User: The target is the molybdopterin synthase sulfur carrier subunit.

Target sequence: MTVRVLAFARLRELLGFGERRVGIAEPATIDGLWDLLAAASPQLAPLRASTRFARNGELVPSATALRDGDEIALMPPVGGG

Starting nanobody: QVQLVESGGGLVQAGGSLRLSCAASGFTLSTGYTGWYRQAPGKQRELVAAIIADLGTIYADFVEGRFTISRGNAKNTVYLQMNSLSVEDTAVYYCATRDIYDIENLYPYWGQGTQVTVSS

Modelled complex:
Amino acid sequence: MTVRVLAFARLRELLGFGERRVGIAEPATIDGLWDLLAAASPQLAPLRASTRFARNGELVPSATALRDGDEIALMPPVGGG
Amino acid sequence: QVQLVESGGGLVQAGGSLRLSCAASGFTLSTGYTGWYRQAPGKQRELVAAIIADLGTIYADFVEGRFTISRGNAKNTVYLQMNSLSVEDTAVYYCATRDIYDIENLYPYWGQGTQVTVSS
């Protein structure tokens, strides 16, 4: 399946993109997507606990299942800390 | 000893297709990160596509559905099928691979590259 990944702020900087198509094997969750991205960009690993996820515009838990064509936003903490 | 051998490059007319191969010895590609990168003269090297173990694939935005990365496990080879080529795709294409579980050594093994030239 293919999902569209949107990255913001620090995550965008570490990934080197703000938007990218990602192919992932079924069945997959947002956790599985994160593991794929962190395998490709190991500097992401320390940021897992502080990252929030939106699926098609709605905040969701990382265990949420992915569907083909989903848009997944990787969101750093609000308020810039 | 890890060796990566790229092949399949060459001269092709715009609109044409090429299939690049990256054959590995001394490393099992099915459990690693393998990426195709390209570098045009005067430009920085950039990711084209990657296949990450059995987790998934990543494509650069400029690919726009024209290229497909795949892996033949029996031949321990990663492929890049490139369709609808344009002059902007002219570059040296490199494959690189690394162990996704070795966090102490993030530097990948690199092939020597294969030239792709797209004529108008």

Reply: All structures and binding effects here are computed predictions, not measurements.

User: Numbering each chain sequentially, the first nanobody edit is I100R. Is predicted binding up, down, or flat?

Reply: Down. I100, in CDR3, rests against target A39, and with arginine there the complex has no reliable predicted arrangement. A long, charged side chain probably suits alanine's small nonpolar surface poorly. The starting nanobody remains the working design.

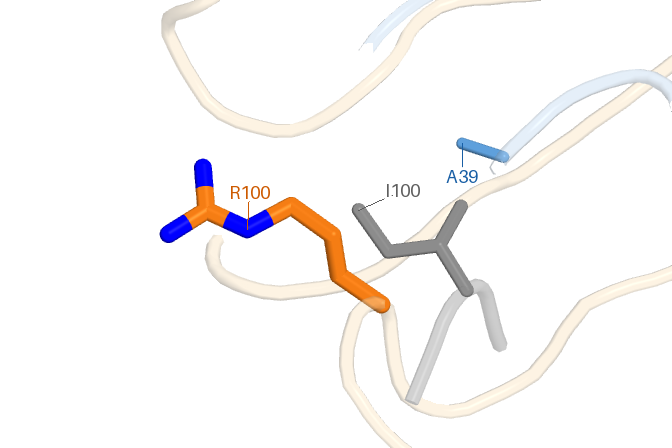
I100R beside target A39, with the old side chain in gray, the new one in orange and the target in blue. These views use one predicted model apiece and draw its polar contacts as dashes; the discussion ignores those that don't recur across predictions.

User: Do A53G, Y59F and P108L together reduce the binder's affinity?

Reply: No, predicted affinity increases. In CDR2, F59 keeps the backbone hydrogen bond that Y59 makes with target R21. Positions 53 in CDR2 and 108 in CDR3 have no consistent target contact before or after, and binder I58 loses its contact with target V22. These contacts don't explain the gain, and this design cannot separate the edits. All three enter the working design.

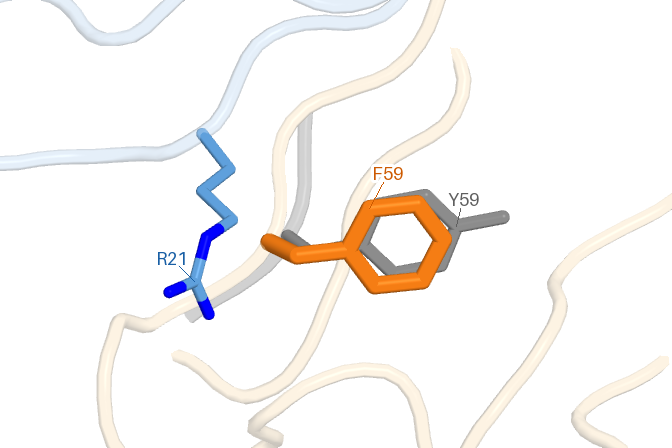
Y59F beside target R21.

User: How's binding affected by I52W, F59S and R98E?

Reply: Very negatively, by prediction. In the working design, I52 in CDR2 touches target A39, and F59 bonds to target R21. R98 in CDR3 hydrogen-bonds to the backbone of target A39 and A40 and lies against P42. The variant cannot be placed with confidence. Glutamate cannot donate arginine's hydrogen bonds, and tryptophan may crowd the site, but any of the edits could be responsible. None is kept.

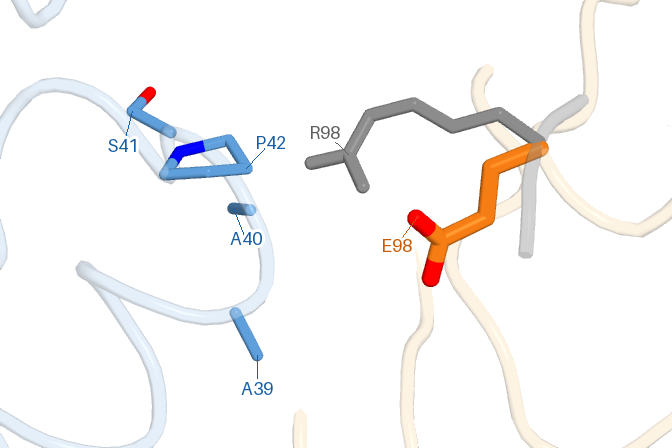
R98E laid onto the earlier design's pose, with target A39, A40, S41 and P42.

User: Is the Y107K variant a weaker or stronger partner for the target?

Reply: Apparently neither, as modelled. Neither tyrosine nor lysine at this CDR3 position makes a lasting target contact, which may be why adding a charge matters so little. The working design keeps Y107.

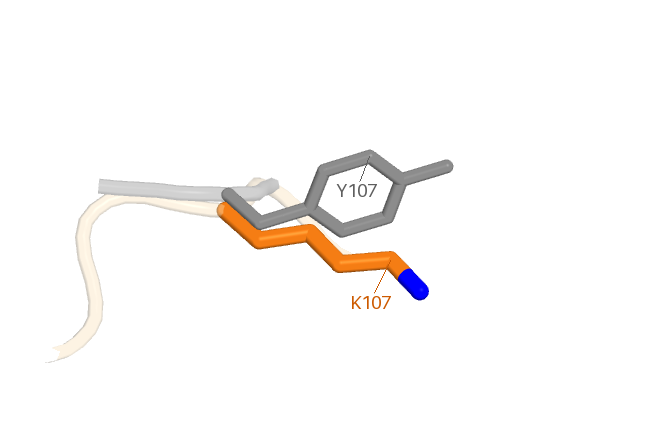
Y107K, with no target residue near enough to draw.

User: Up, down, or flat: how do Y33T, I52M and I100L affect binding?

Reply: Far down, in the prediction. Y33 in CDR1 covers target A40, while I52 and I100 both meet target A39. After the edits, no dependable binding mode emerges. Threonine is much shorter than tyrosine, and the other two edits reshape nonpolar side chains, so together they may spoil the fit around these alanines. All three are dropped.

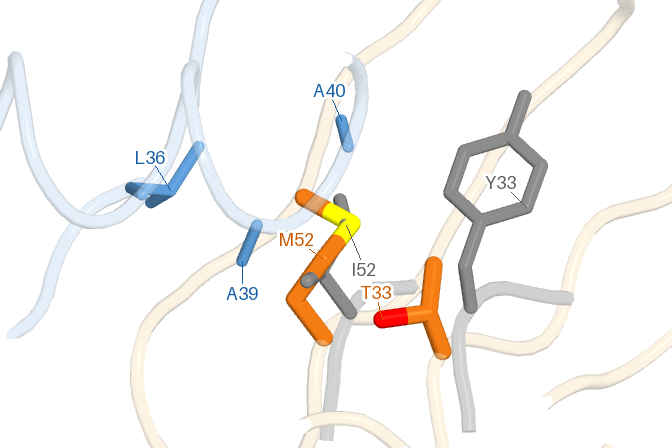
I52M and Y33T with target L36, A39 and A40.

User: Does L55I reduce affinity for the target?

Reply: Yes, predicted affinity falls sharply. L55 in CDR2 sits against L36 on a target helix, and the isoleucine variant has no convincing placement. The two side chains match in size and are both nonpolar, but isoleucine branches closer to the backbone. That suggests shape matters here, for either the contact or the loop. L55 stays.

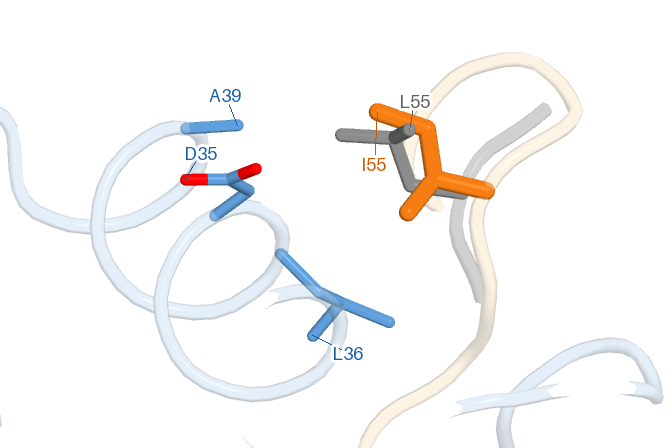
L55I with target D35, L36 and A39.

User: How's binding affected by T57L?

Reply: Negatively, and by a large computed margin. Both residues at this CDR2 position form a backbone hydrogen bond with G23 on a target strand, so the contacts don't account for the loss. Threonine's branching favors an extended backbone and may support pairing with that strand. The working design retains T57.

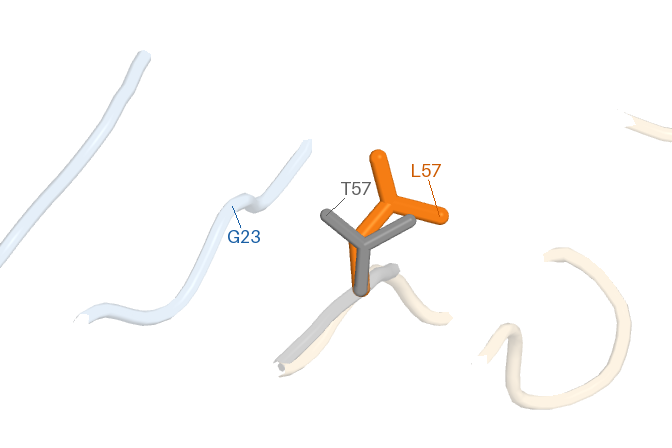
T57L beside target G23.

User: Is the design with Y33F, I52R and F59Y a weaker or stronger partner?

Reply: Much weaker, the prediction suggests. The original residues meet target A40, A39 and R21, respectively, whereas the variant's position on the target is uncertain. I52R brings charge to a nonpolar contact, a plausible cause, but its effect cannot be separated from losing a hydroxyl at 33 and adding one at 59. The working design is unchanged.

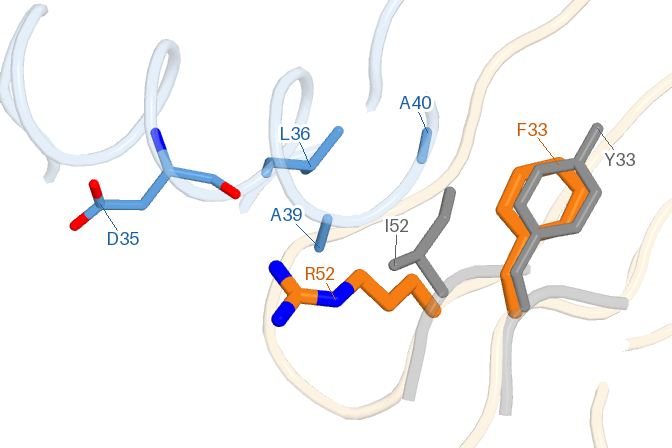
I52R and Y33F laid onto the earlier design's pose, with target D35, L36, A39 and A40.

User: With L55M, R98W and I100M, is binding up, down, or flat?

Reply: Steeply down, as computed. These edits replace the residues touching target L36, A39, A40 and P42, and no trustworthy complex results. Tryptophan is unlikely to reproduce R98's hydrogen bonds to the target backbone, and flexible methionines may fit less snugly than leucine and isoleucine. Each edit's share is unknown, and none carries forward.

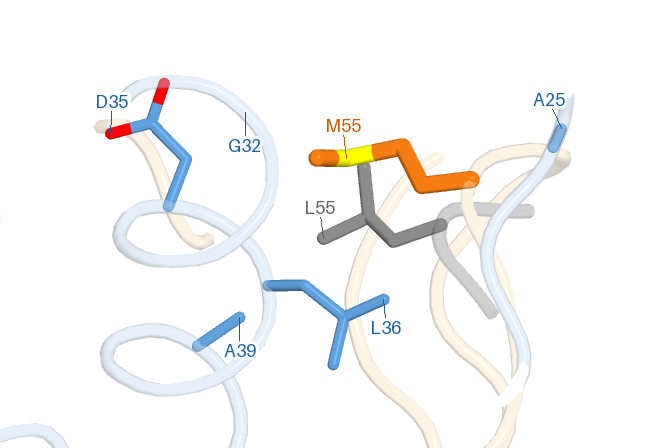
L55M with target A25, G32, D35, L36 and A39.

User: Does G32A in the nanobody reduce its affinity?

Reply: No, predicted affinity rises greatly. This CDR1 position has no stable target contact as either glycine or alanine, so direct contacts offer no explanation. Alanine restricts the backbone more than glycine does, and it might steady the loop that presents neighboring Y33 to target A40. G32A joins the working design.

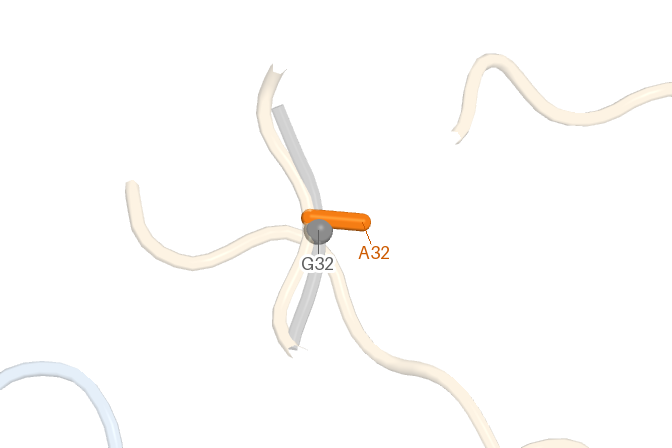
Binder edit G32A, with no target residue close enough to show.

User: How's binding affected by F59H?

Reply: The modelled effect is strongly negative. Histidine preserves the backbone hydrogen bond to target R21, so the difference presumably comes from the side chain. Its smaller, more polar ring may support this part of CDR2 less well than phenylalanine does. F59 is retained.

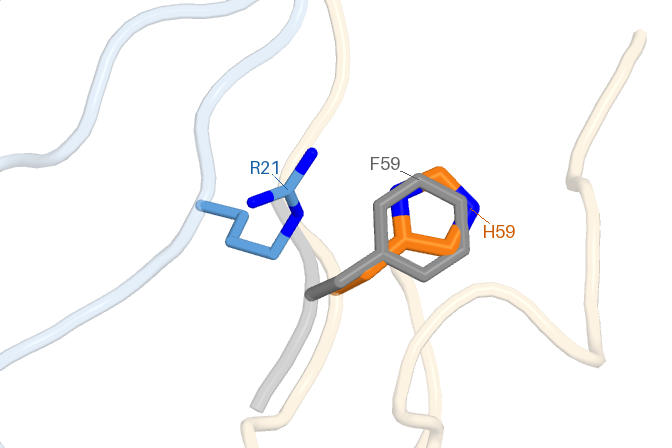
F59H beside target R21.

User: Is the F59D variant a weaker or stronger partner?

Reply: Weaker, it appears from the prediction. The backbone bond to target R21 again survives. Aspartate might seem a natural partner for that arginine, but no salt bridge appears. Losing the nonpolar ring is a possible cost, though the contacts don't show why the drop is milder than with histidine. The edit is set aside.

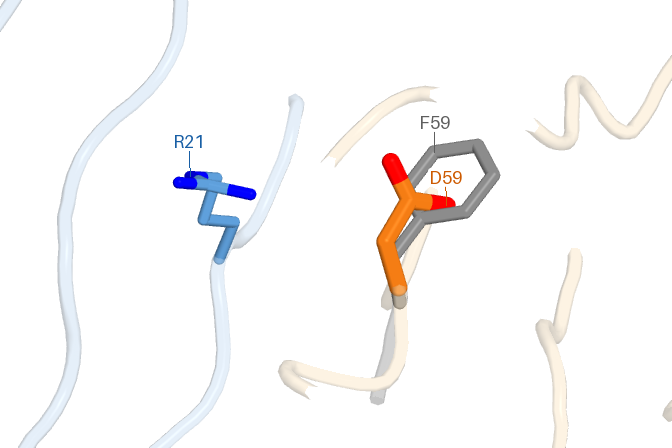
F59D beside target R21.

User: Answer with up, down, or flat: how does T57H affect binding?

Reply: Down by a lot, according to the prediction. H57 keeps the backbone bond with target G23 and also presses against that residue, while binder I58 regains contact with target V22. Extra contacts therefore need not mean a better design. Since leucine also fares badly here, the position may prefer a compact side chain. T57 stays.

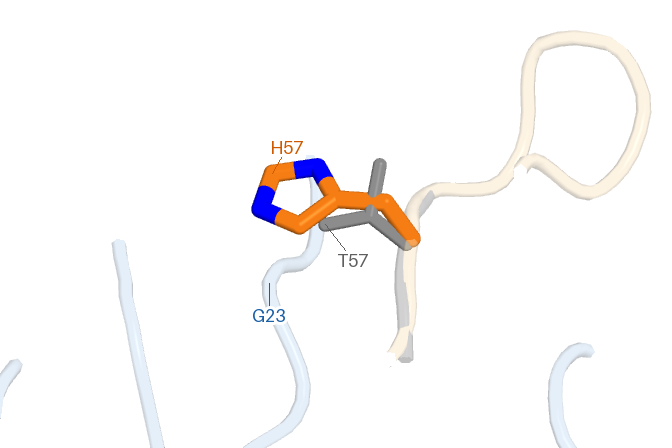
T57H beside target G23.

User: Does F59Y on its own reduce affinity?

Reply: Yes, computed affinity drops markedly. Restoring the starting tyrosine preserves the backbone bond to target R21 and brings binder I58 back against target V22. The only chemical addition is a hydroxyl, so this fits the histidine and aspartate results in suggesting a preference for a nonpolar side chain. It also hints that Y59F contributes to the earlier three-edit gain, although the surrounding sequence now differs. The working design keeps F59.

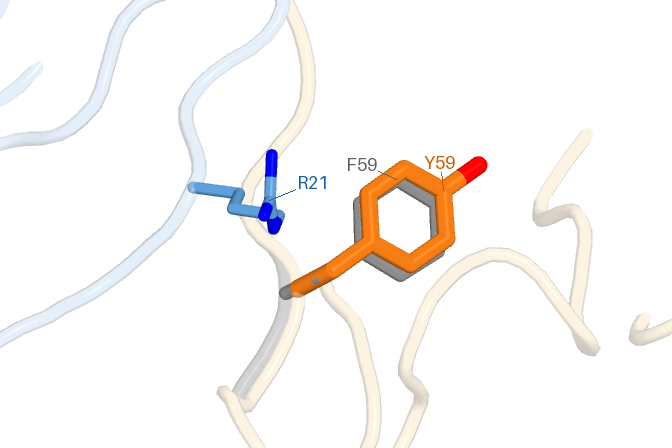
F59Y beside target R21.

User: How's binding affected by T28P, F59Y and Y101E?

Reply: Very negatively, as modelled. Positions 28 in CDR1 and 101 in CDR3 make no regular target contact in either form. Y59 still bonds to target R21, but binder R98 loses its hydrogen bond to target A40. F59Y alone is already costly, so the effects of the other two edits remain unclear. None is adopted.

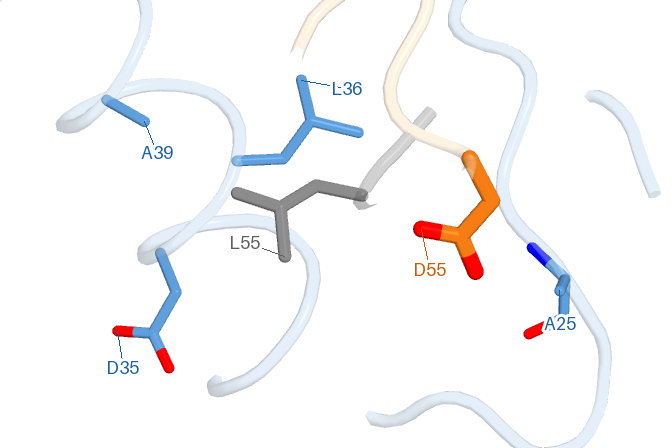
L55D laid onto the earlier design's pose, with target A25, D35, L36 and A39.



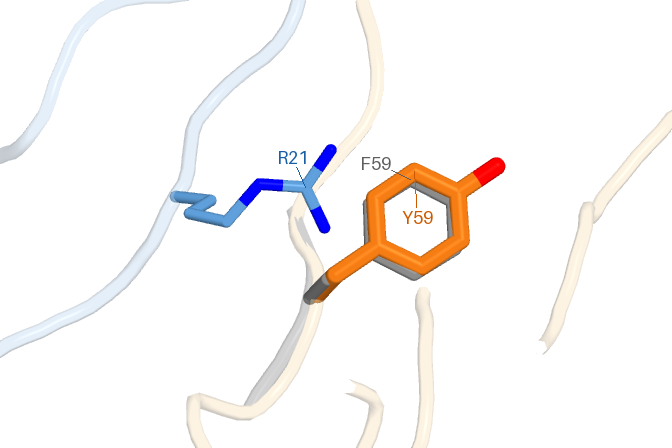
F59Y, from the design that includes T28P and Y101E, beside target R21.

User: One design comes just before that trio in the sequence of edits: L55D. Is it a weaker or stronger partner than the same working design?

Reply: Far weaker, by prediction. L55's nonpolar contact with target L36 gives way to a short, charged side chain, and the binder has no reliable placement. Burying a carboxylate against leucine is generally unfavorable. Together with L55I, this suggests that the position needs both leucine's shape and its nonpolar character. L55 stays.

User: Up, down, or flat for L106M?

Reply: Sharply down, in the computed comparison. Both leucine and methionine at this CDR3 position lie against target P42, so no lost contact explains it. Branched leucine may fit the proline ring more closely than flexible methionine does. The working design keeps L106.

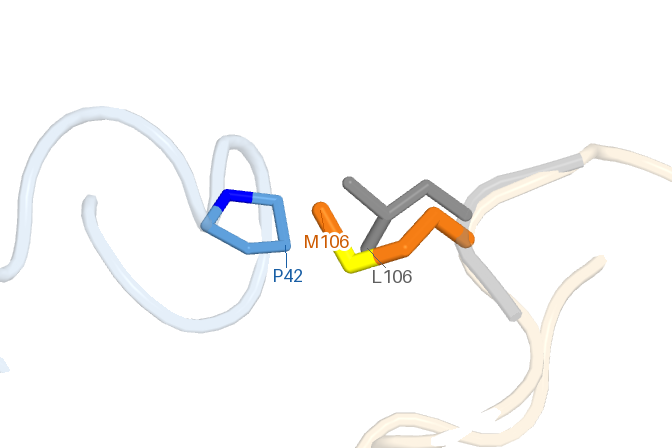
L106M beside target P42.

User: Do F59Y, I103T and L108H reduce affinity?

Reply: Yes, a large decrease is predicted. Y59 keeps the backbone bond to target R21, and CDR3 positions 103 and 108 have no persistent target contact before or after. Elsewhere, binder I58 gains target V22, but I52 loses target A39 and R98 loses its bond to target A40. The hold on the helix may loosen, though F59Y alone could account for the drop. These edits are not kept.

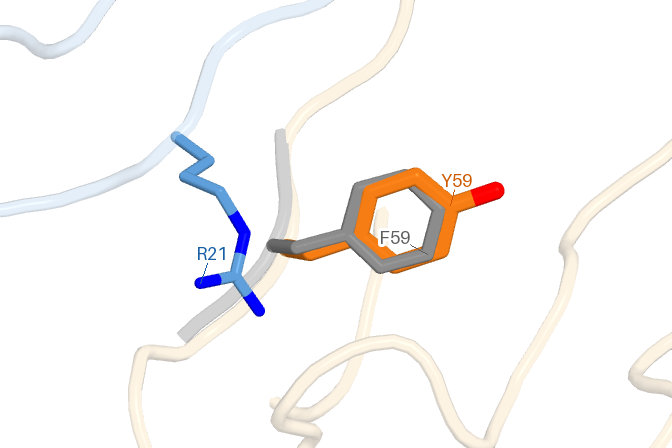
F59Y, from the design that includes I103T and L108H, beside target R21.

User: Which design is best overall?

Reply: The one carrying G32A, A53G, Y59F and P108L. Its predicted binding is far better than the starting nanobody's, and its interface is modelled with confidence.

Final sequence: QVQLVESGGGLVQAGGSLRLSCAASGFTLSTAYTGWYRQAPGKQRELVAAIIGDLGTIFADFVEGRFTISRGNAKNTVYLQMNSLSVEDTAVYYCATRDIYDIENLYLYWGQGTQVTVSS

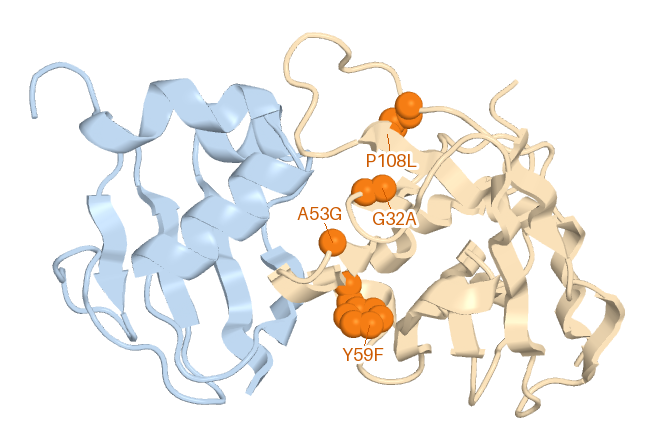
The final complex, with the target in pale blue, the binder in pale orange and side chains that differ from the start as orange spheres.

User: What does this target want from a binder?

Reply: The predictions favor closely fitting, largely nonpolar side chains over its helical surface: binder L55 on target L36, I52 and I100 on target A39, Y33 on target A40, and L106 on target P42. Binder R98 adds hydrogen bonds to the backbone of target A39 and A40. Single edits support keeping L55, I100 and L106, while the evidence for Y33, I52 and R98 comes only from contacts and combined edits.

Along the target strand, they favor backbone pairing with G23 and R21, using compact threonine at binder position 57 and nonpolar phenylalanine at 59. Between them, I58 touches target R20 and L36. Framework D61 lies against the like-charged target E19, but no edit tests that pairing. Outside the direct contacts, alanine is favored over glycine at binder position 32.

The predictions argue against aspartate at binder position 55, arginine at 100, bulkier residues at 57 and polar groups at 59. They also warn against assuming that similar nonpolar residues are interchangeable, since even L55I and L106M bring large losses in expected binding.